# Mutating a minibinder against a Rhodoblastus cyclic nucleotide-binding domain-containing protein

Target sequence, possibly a single domain of the protein: MSLESDVKALARLPIFSAFEPEALKLIAFAAEPVKFGAGDVLFRNGEVSDAGFLILSGSIMLDLGHGTMDNGKIVGPGALIGELALLAPTVHPSTAIARENATTLKLPRSLIRRVLEEFPESARRAREALRQEIEKFGDELDKARRAL

Starting minibinder, 79 residues: SEKEVIEFLRKEANKIEASVQELMKSGTKEEALDFSEKNHELTKEVFELFLKTGNLSYFNIAVVILKLLQKLYKHMFLN

Backbone model:
């Protein structure tokens, strides 16, 4: 039941929408569940990142650290934070702080790489999805150019 | 070598990230569009390198660049 709900949550994410069910099950099974208490820091601005976090419960504040008037952006269940780190090395552009008790799945980049290696049809589908996103974005740029 | 090409492209992606931050802060729509059009050609080229070689580093770099340009686009052209 918990595994099945985790698989559904993963499948709703655009990065994983093309993945085969068995690939999503491996991700959900092998992902590290991580709990945070209110006020806990998930990661700090400028830290090297090698994982993303899927929020299962609770809420996380993302503090961008550049003159925001609010307490930063708040994200809740179903949100993926640190998505850029899933595929390539990067540093966190924000500090993530739990606003309340939160449950997450930590998704290491090494896990995503392993899954793509073990599931070649999911890798093929992800390749086709990326090609389509590249083409779609090109079309959006063409539209913006014409509107100037 | 392929290792050197990948290192070069990672450095280019880092430069793109910095430029996206600067454009979001103080760029014009025309500047952002010029930048995005130029660098989206790089996205396509890196994706083609992935198709030719099968090396996932190119796939990852193409995704990073695409996501950075999409972030800039959303900031400059969408609410």
């Amino acid at each position: 039941m918990s595994l099945e709900s985790d698989v559904k949550a993963l499948a709703r994410l655009p990065i994983f929408s093309a993945f085969e069910p068995e690939a999503l099950k491996l991700i959900a099974f092998a992902a590290e569940p991580v709990k945070f208490g209110a006020g806990d820091v998930l990661f700090r601005n400028g830290e090297v990142s090698d994982a993303g976090f899927l929020i299962l419960s609770g809420s996380i504040m993302l503090d961008l650290g550049h003159g925001t008037m609010d307490n930063g952006k708040i994200v809740g269940p179903g949100a993926l934070i640190g998505e850029l780190a899933l595929l390539a090395p990067t540093v966190h552009p924000s500090t993530a702080i739990a606003r309340e008790n939160a449950t997450t799945l930590k998704l290491p980049r090494s896990l995503i790489r392993r899954v793509l290696e073990e599931f070649p049809e999911s890798a093929r589908r992800a390749r086709e999805a990326l090609r389509q996103e590249i083409e779609k974005f090109g079309d959006e740029l063409d539209k913006a150019r014409r509107a100037l | 070598s392929e290792k050197e090409v990948i290192e070069f492209l990672r450095k280019e992606a880092n430069k793109i990230e910095a430029s996206v931050q600067e454009l979001m802060k103080s760029g014009t729509k025309e500047e952002a569009l010029d930048f995005s059009e130029k660098n989206h050609e790089l996205t396509k080229e890196v994706f083609e390198l992935f198709l030719k070689t099968g090396n996932l580093s190119y796939f990852n770099i193409a995704v990073v660049i695409l996501k950075l340009l999409q972030k800039l686009y959303k900031h400059m052209f969408l609410n």

The site combined a helical surface of the target, where Leu130, Ile134, Phe137 and Leu141 formed a hydrophobic stripe between Arg127 and Arg145, with a neighboring patch around Leu87 and the loop after it. The binder had three helices and initially met the site with its second and third.

All structures and outcomes here were computed from a model, so they are plausible predictions that no measurement has confirmed. Each candidate was made from, and compared with, the working design, meaning the best one so far.

## The far end of the stripe

The first candidate combined E30Y and L69T and was predicted to be neutral. On binder helix 2, Glu30 had only grazed target Arg145 and Leu148, whereas tyrosine rested against Leu148. On helix 3, threonine preserved leucine's contact with target Phe137. Gains elsewhere, including backbone hydrogen bonds, came with lost packing around target Leu141, and neither mutation was kept.

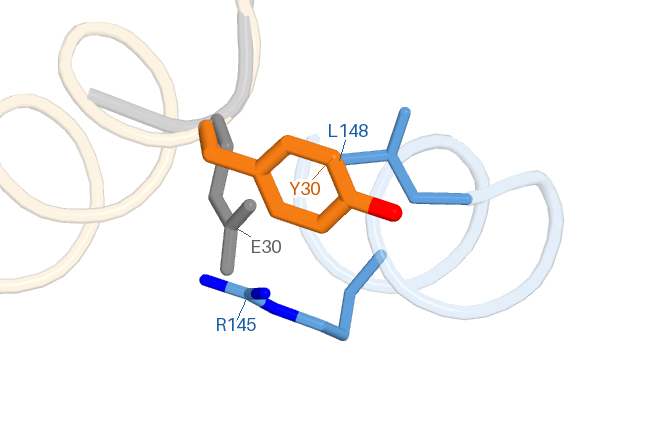
E30Y near target Arg145 and Leu148, with the old binder laid onto the new pose, the old side chain gray, the new one orange and target residues blue. Dashes in these pictures mark polar contacts in a single prediction; the description keeps to bonds found in a majority of the models.

## Around target Leu87

With N60G, the modelled interaction got stronger. Asn60, on binder helix 3, had lain against target Leu87 and Ala88. Glycine hardly reached them, but binder Leu56 now met target Arg113. Removing the side chain may have let the helix settle closer, or avoided burying a polar amide against nonpolar groups. N60G entered the working design.

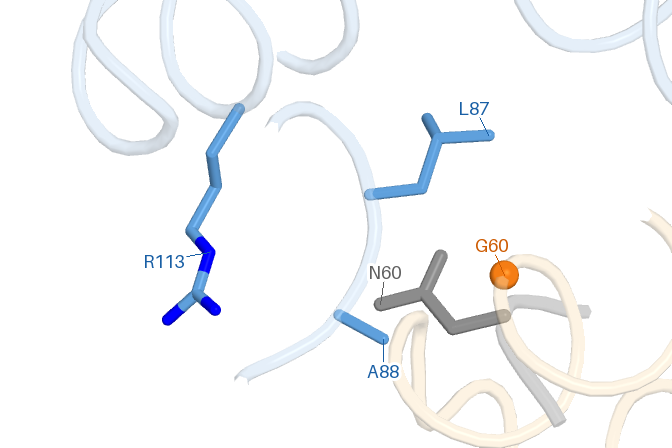
N60G with target Leu87, Ala88 and Arg113.

The pair L51I and G60K was disfavored by the calculation. Isoleucine on binder helix 2 still touched target Arg127, and Lys60 leaned on target Leu87. However, binder Leu56 and Phe59 lost their respective contacts with target Arg113 and Leu87, and binder Tyr73 lost its hydrogen bond to target Glu140. Crowding at position 60 would fit asparagine, glycine and lysine alike, although L51I may have contributed. Both mutations were dropped.

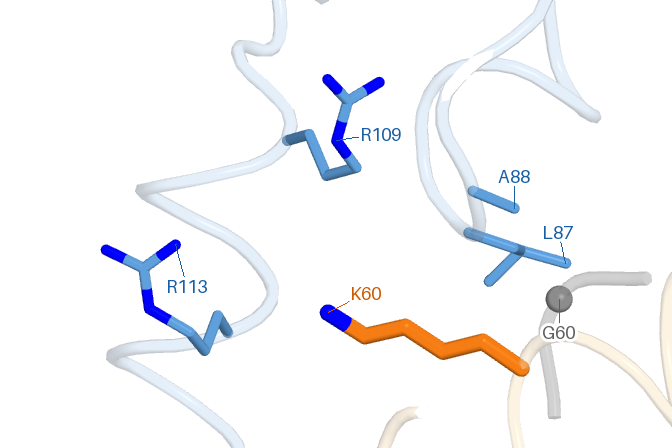
G60K with target Leu87, Ala88, Arg109 and Arg113.

F8Y made no appreciable difference to the prediction. Neither ring at this position on binder helix 1 touched the target consistently, so the added hydroxyl had no evident partner there. Phe8 stayed.

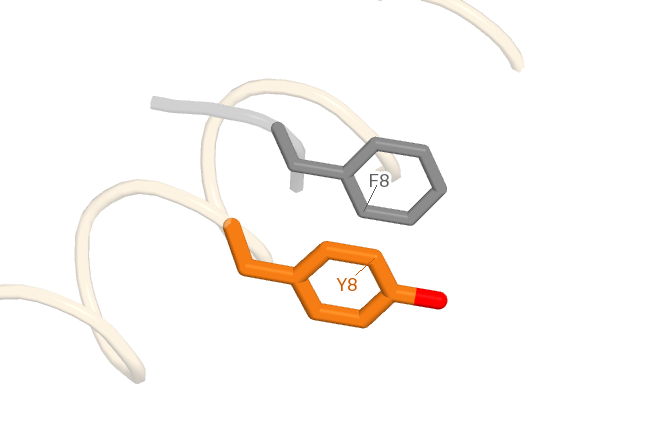
F8Y, with no target residue near enough to draw.

V63A was predicted to be neutral. On binder helix 3, valine had spanned target Leu87 and Leu130, while the shorter alanine reached only Leu130. Binder Leu66 picked up a contact with target Ile134, which perhaps compensated. The working design retained valine.

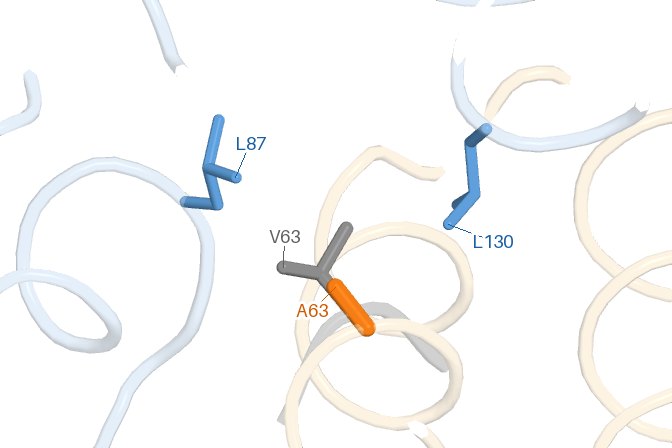
V63A with target Leu87 and Leu130.

Next door, V64Y left the modelled interaction about as strong as before. Valine and tyrosine both sat against target Leu84, so the larger side chain found no additional partner. It was not adopted.

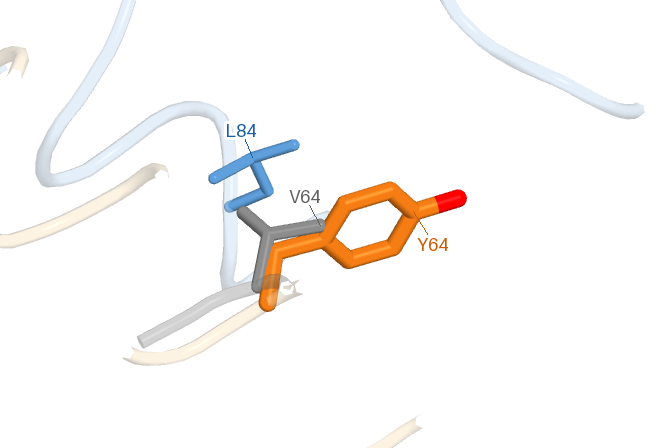
V64Y beside target Leu84.

The calculation was indifferent to S57Q. Ser57, on binder helix 3, had brushed target Leu87, Ala88 and Pro89, and glutamine brushed only Pro89. Neither polar side chain formed a hydrogen bond to the target, and serine remained.

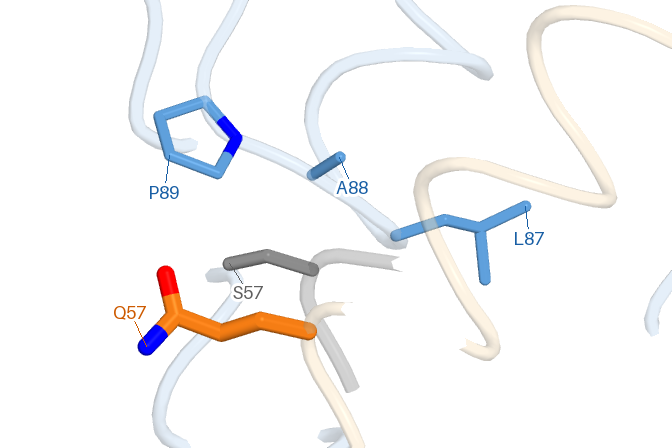
S57Q with target Leu87, Ala88 and Pro89.

## The Pro89 loop and its surroundings

For R10Y together with E22K, both on binder helix 1, the predicted effect was positive. Arg10 had lain along target Pro89 and Thr90, whereas tyrosine covered Ala88 and Pro89, a plausible match because aromatic rings stack well on proline. Binder Asn14 gained packing and a backbone hydrogen bond with target Val91, and binder Ser57 hydrogen-bonded to target Arg113, although binder Phe59 left target Leu87. Position 22 had no lasting target contact before or after. That made R10Y the likelier cause, but no candidate separated them, and both were carried forward.

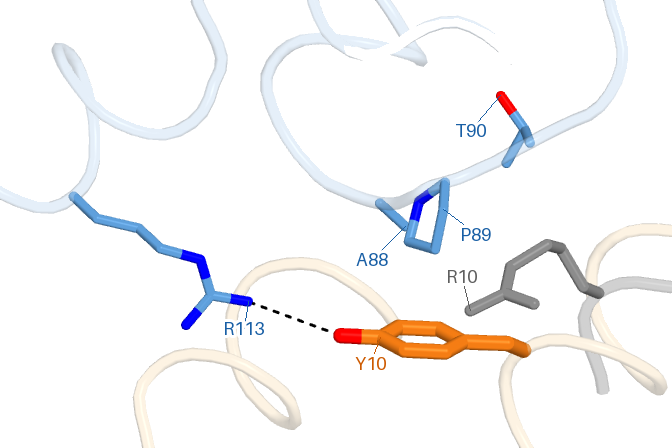
R10Y with target Ala88, Pro89, Thr90 and Arg113.

K67F was predicted to be deleterious. Lys67, on binder helix 3, had rested against target Glu83 and Leu84 while forming a salt bridge with Glu83. Phenylalanine kept the packing but could not pair with the charge, which probably explained the result. Binder Asn14 also lost its packing against target Val91. Lysine was retained.

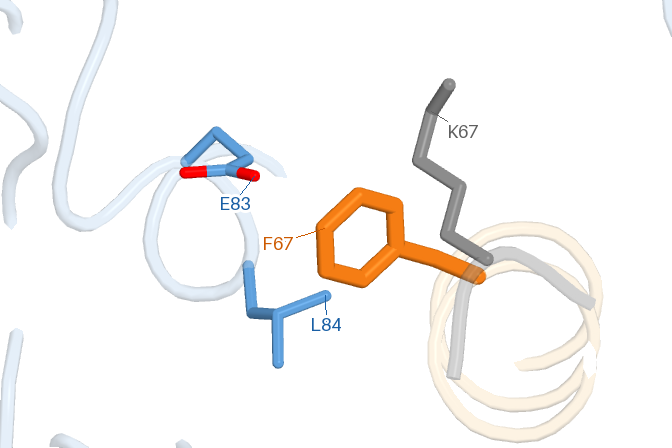
K67F with target Glu83 and Leu84.

K25Y was neither favored nor disfavored by the calculation. On binder helix 1, lysine's hydrogen bond to target His66 gave way to ring packing against the same residue, and the mutation was not kept. Binder Asn14 lost its hold on target Val91 here too, so that loss did not necessarily signal a poorer candidate.

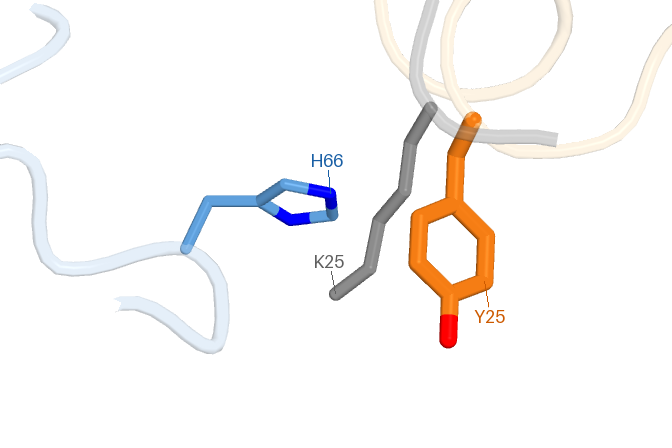
K25Y beside target His66.

## The arginines flanking the stripe

The modelled interaction got weaker with L56F and A62L, both on binder helix 3. Leu56 had nestled among target Arg113, Leu116 and Glu117, while phenylalanine touched Leu116 and Ala123 instead. Leu62 pressed against target Leu130, which alanine had scarcely reached. Despite some gains elsewhere, binder Asn14 and Glu17 parted from target Val91 and Pro93, respectively. The combined bulk may have shifted the binder, and the pair was discarded.

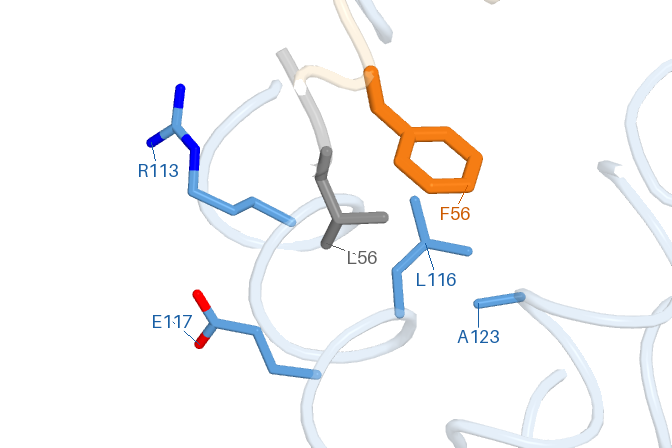
L56F with target Arg113, Leu116, Glu117 and Ala123.

V64Y returned alongside L51Y, and the predicted effect was negative. Binder Leu51 had lain against target Arg127, but Tyr51 found no stable partner. Binder Tyr64 kept target Leu84 and Thr90 while exchanging Leu87 for Ala88, and the loop contacts of binder Asn14 and Glu17 disappeared. The earlier neutrality of V64Y cast suspicion on L51Y, though the working design had changed since then. Neither was kept.

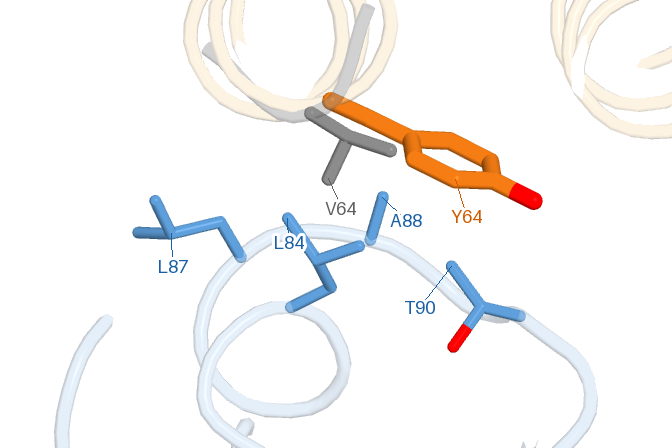
V64Y with target Leu84, Leu87, Ala88 and Thr90.

E37K with S57G was disfavored by the calculation. On binder helix 2, Glu37 had formed a salt bridge with target Arg145, whereas lysine reversed the charge and merely skimmed target Leu141. Binder Gly57 lacked serine's hydrogen bond to target Arg113 and only grazed Leu87 and Ala88. Each mutation thus deprived an arginine of a partner, and either could have mattered. The working design stood.

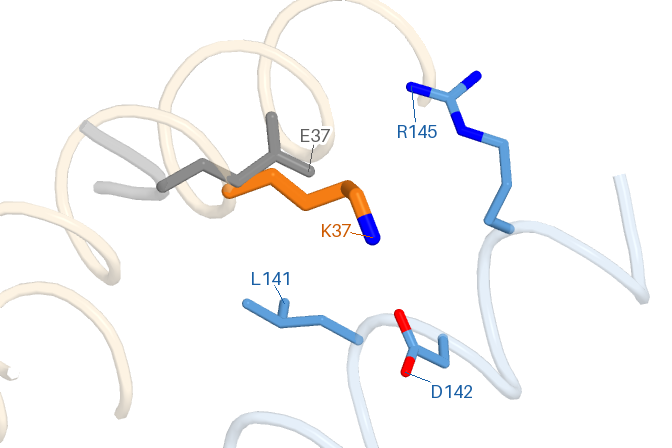
E37K with target Leu141, Asp142 and Arg145.

## Between target Arg113 and Val91

Y10F and V63I together were predicted to be deleterious. Without its hydroxyl, the binder's ring at position 10 moved from target Ala88 and Pro89 to Leu84 and Thr90. Binder Ile63 kept target Leu130 but lost Leu87, and binder Asn14 and Glu17 again released the loop. Alanine at 63 had lost Leu87 without penalty, hinting that the hydroxyl mattered, but isoleucine's extra bulk could also have been responsible. Both were set aside.

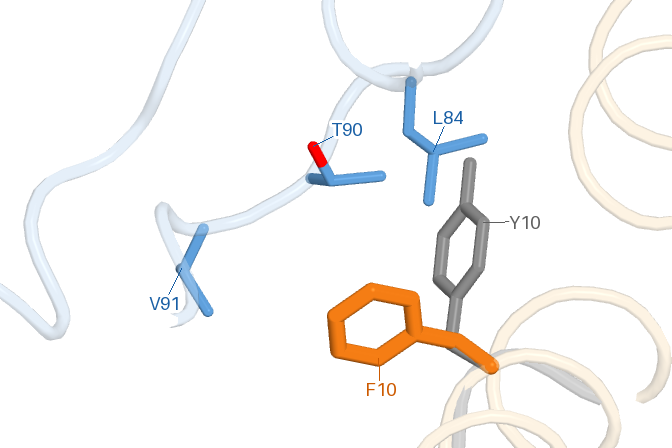
Y10F with target Leu84, Thr90 and Val91, the old binder laid onto the new pose.

L56A weakened the modelled interaction. Alanine still touched target Arg113 but fell short of Leu116 and Glu117. Binder Ser57 lost its hydrogen bond to Arg113, and packing against target Val91 and Pro93 also lapsed. This single mutation suggested that leucine's reach helped seat this end of helix 3, and Leu56 stayed.

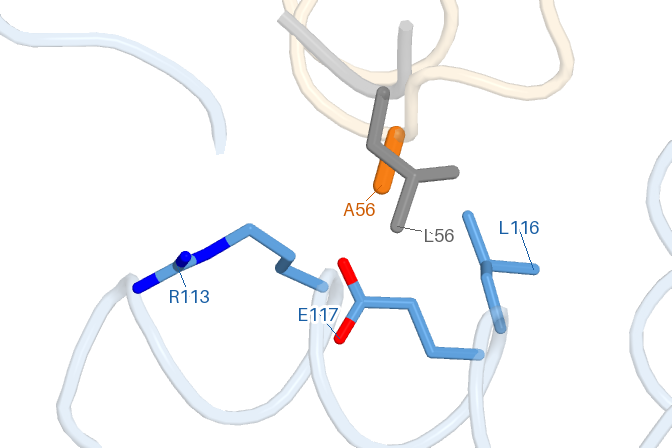
L56A with target Arg113, Leu116 and Glu117.

E17Q was predicted to be beneficial. On binder helix 1, glutamate had rested against target Pro93, whereas glutamine hydrogen-bonded to the backbone of target Val91. Binder Asn14 added a hydrogen bond to the backbone of target Pro89. Unlike a carboxylate, an amide can donate a hydrogen bond to a backbone carbonyl, which may be why it suited this loop. The mutation was kept.

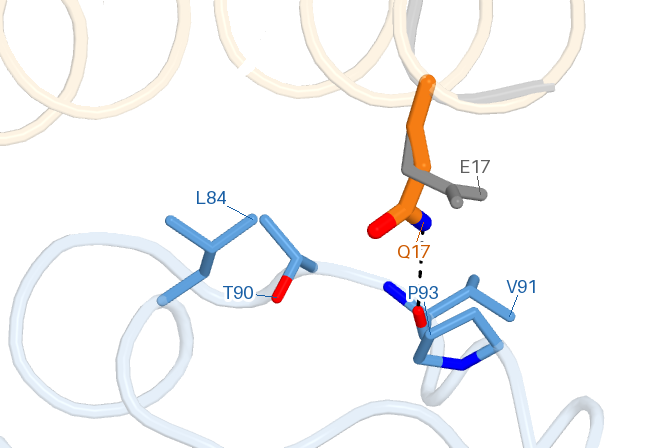
E17Q with target Leu84, Thr90, Val91 and Pro93.

## The whole interface

The best design carried R10Y, E17Q, E22K and N60G, and the calculation favored it over the start by a large margin, with a confidently predicted interface.

Final sequence: SEKEVIEFLYKEANKIQASVQKLMKSGTKEEALDFSEKNHELTKEVFELFLKTGNLSYFGIAVVILKLLQKLYKHMFLN

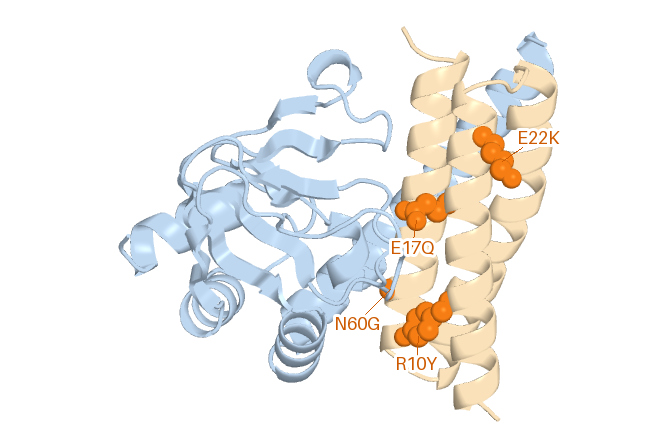
The final complex, with the target pale blue, the binder pale orange and side chains that differ from the start as orange spheres.

The predictions favored a binder that covered the target's hydrophobic stripe while also engaging its loop. Binder Leu33, His40, Phe47, Phe59, Leu66 and Tyr73 supplied much of that cover, although they were never mutated and their importance was inferred from contacts alone. At the edges, the preferred designs had complementary charges: binder Asp34 and Glu37 for target Arg145, and binder Lys67 for target Glu83.

Near the loop, the predictions favored glycine at binder position 60 and amides at 14 and 17 to bond with the target backbone. They also favored a medium-sized aliphatic side chain at 56, with tyrosine at 10 and serine at 57, both of which hydrogen-bonded to target Arg113 in the final model. The clearest changes to avoid were trimming binder Leu56 to alanine and replacing binder Lys67 with a nonpolar ring. Paired mutations argued more tentatively against reversing the charge at 37, removing the hydroxyls at 10 and 57, or adding bulk at 51, 56, 60 and 62.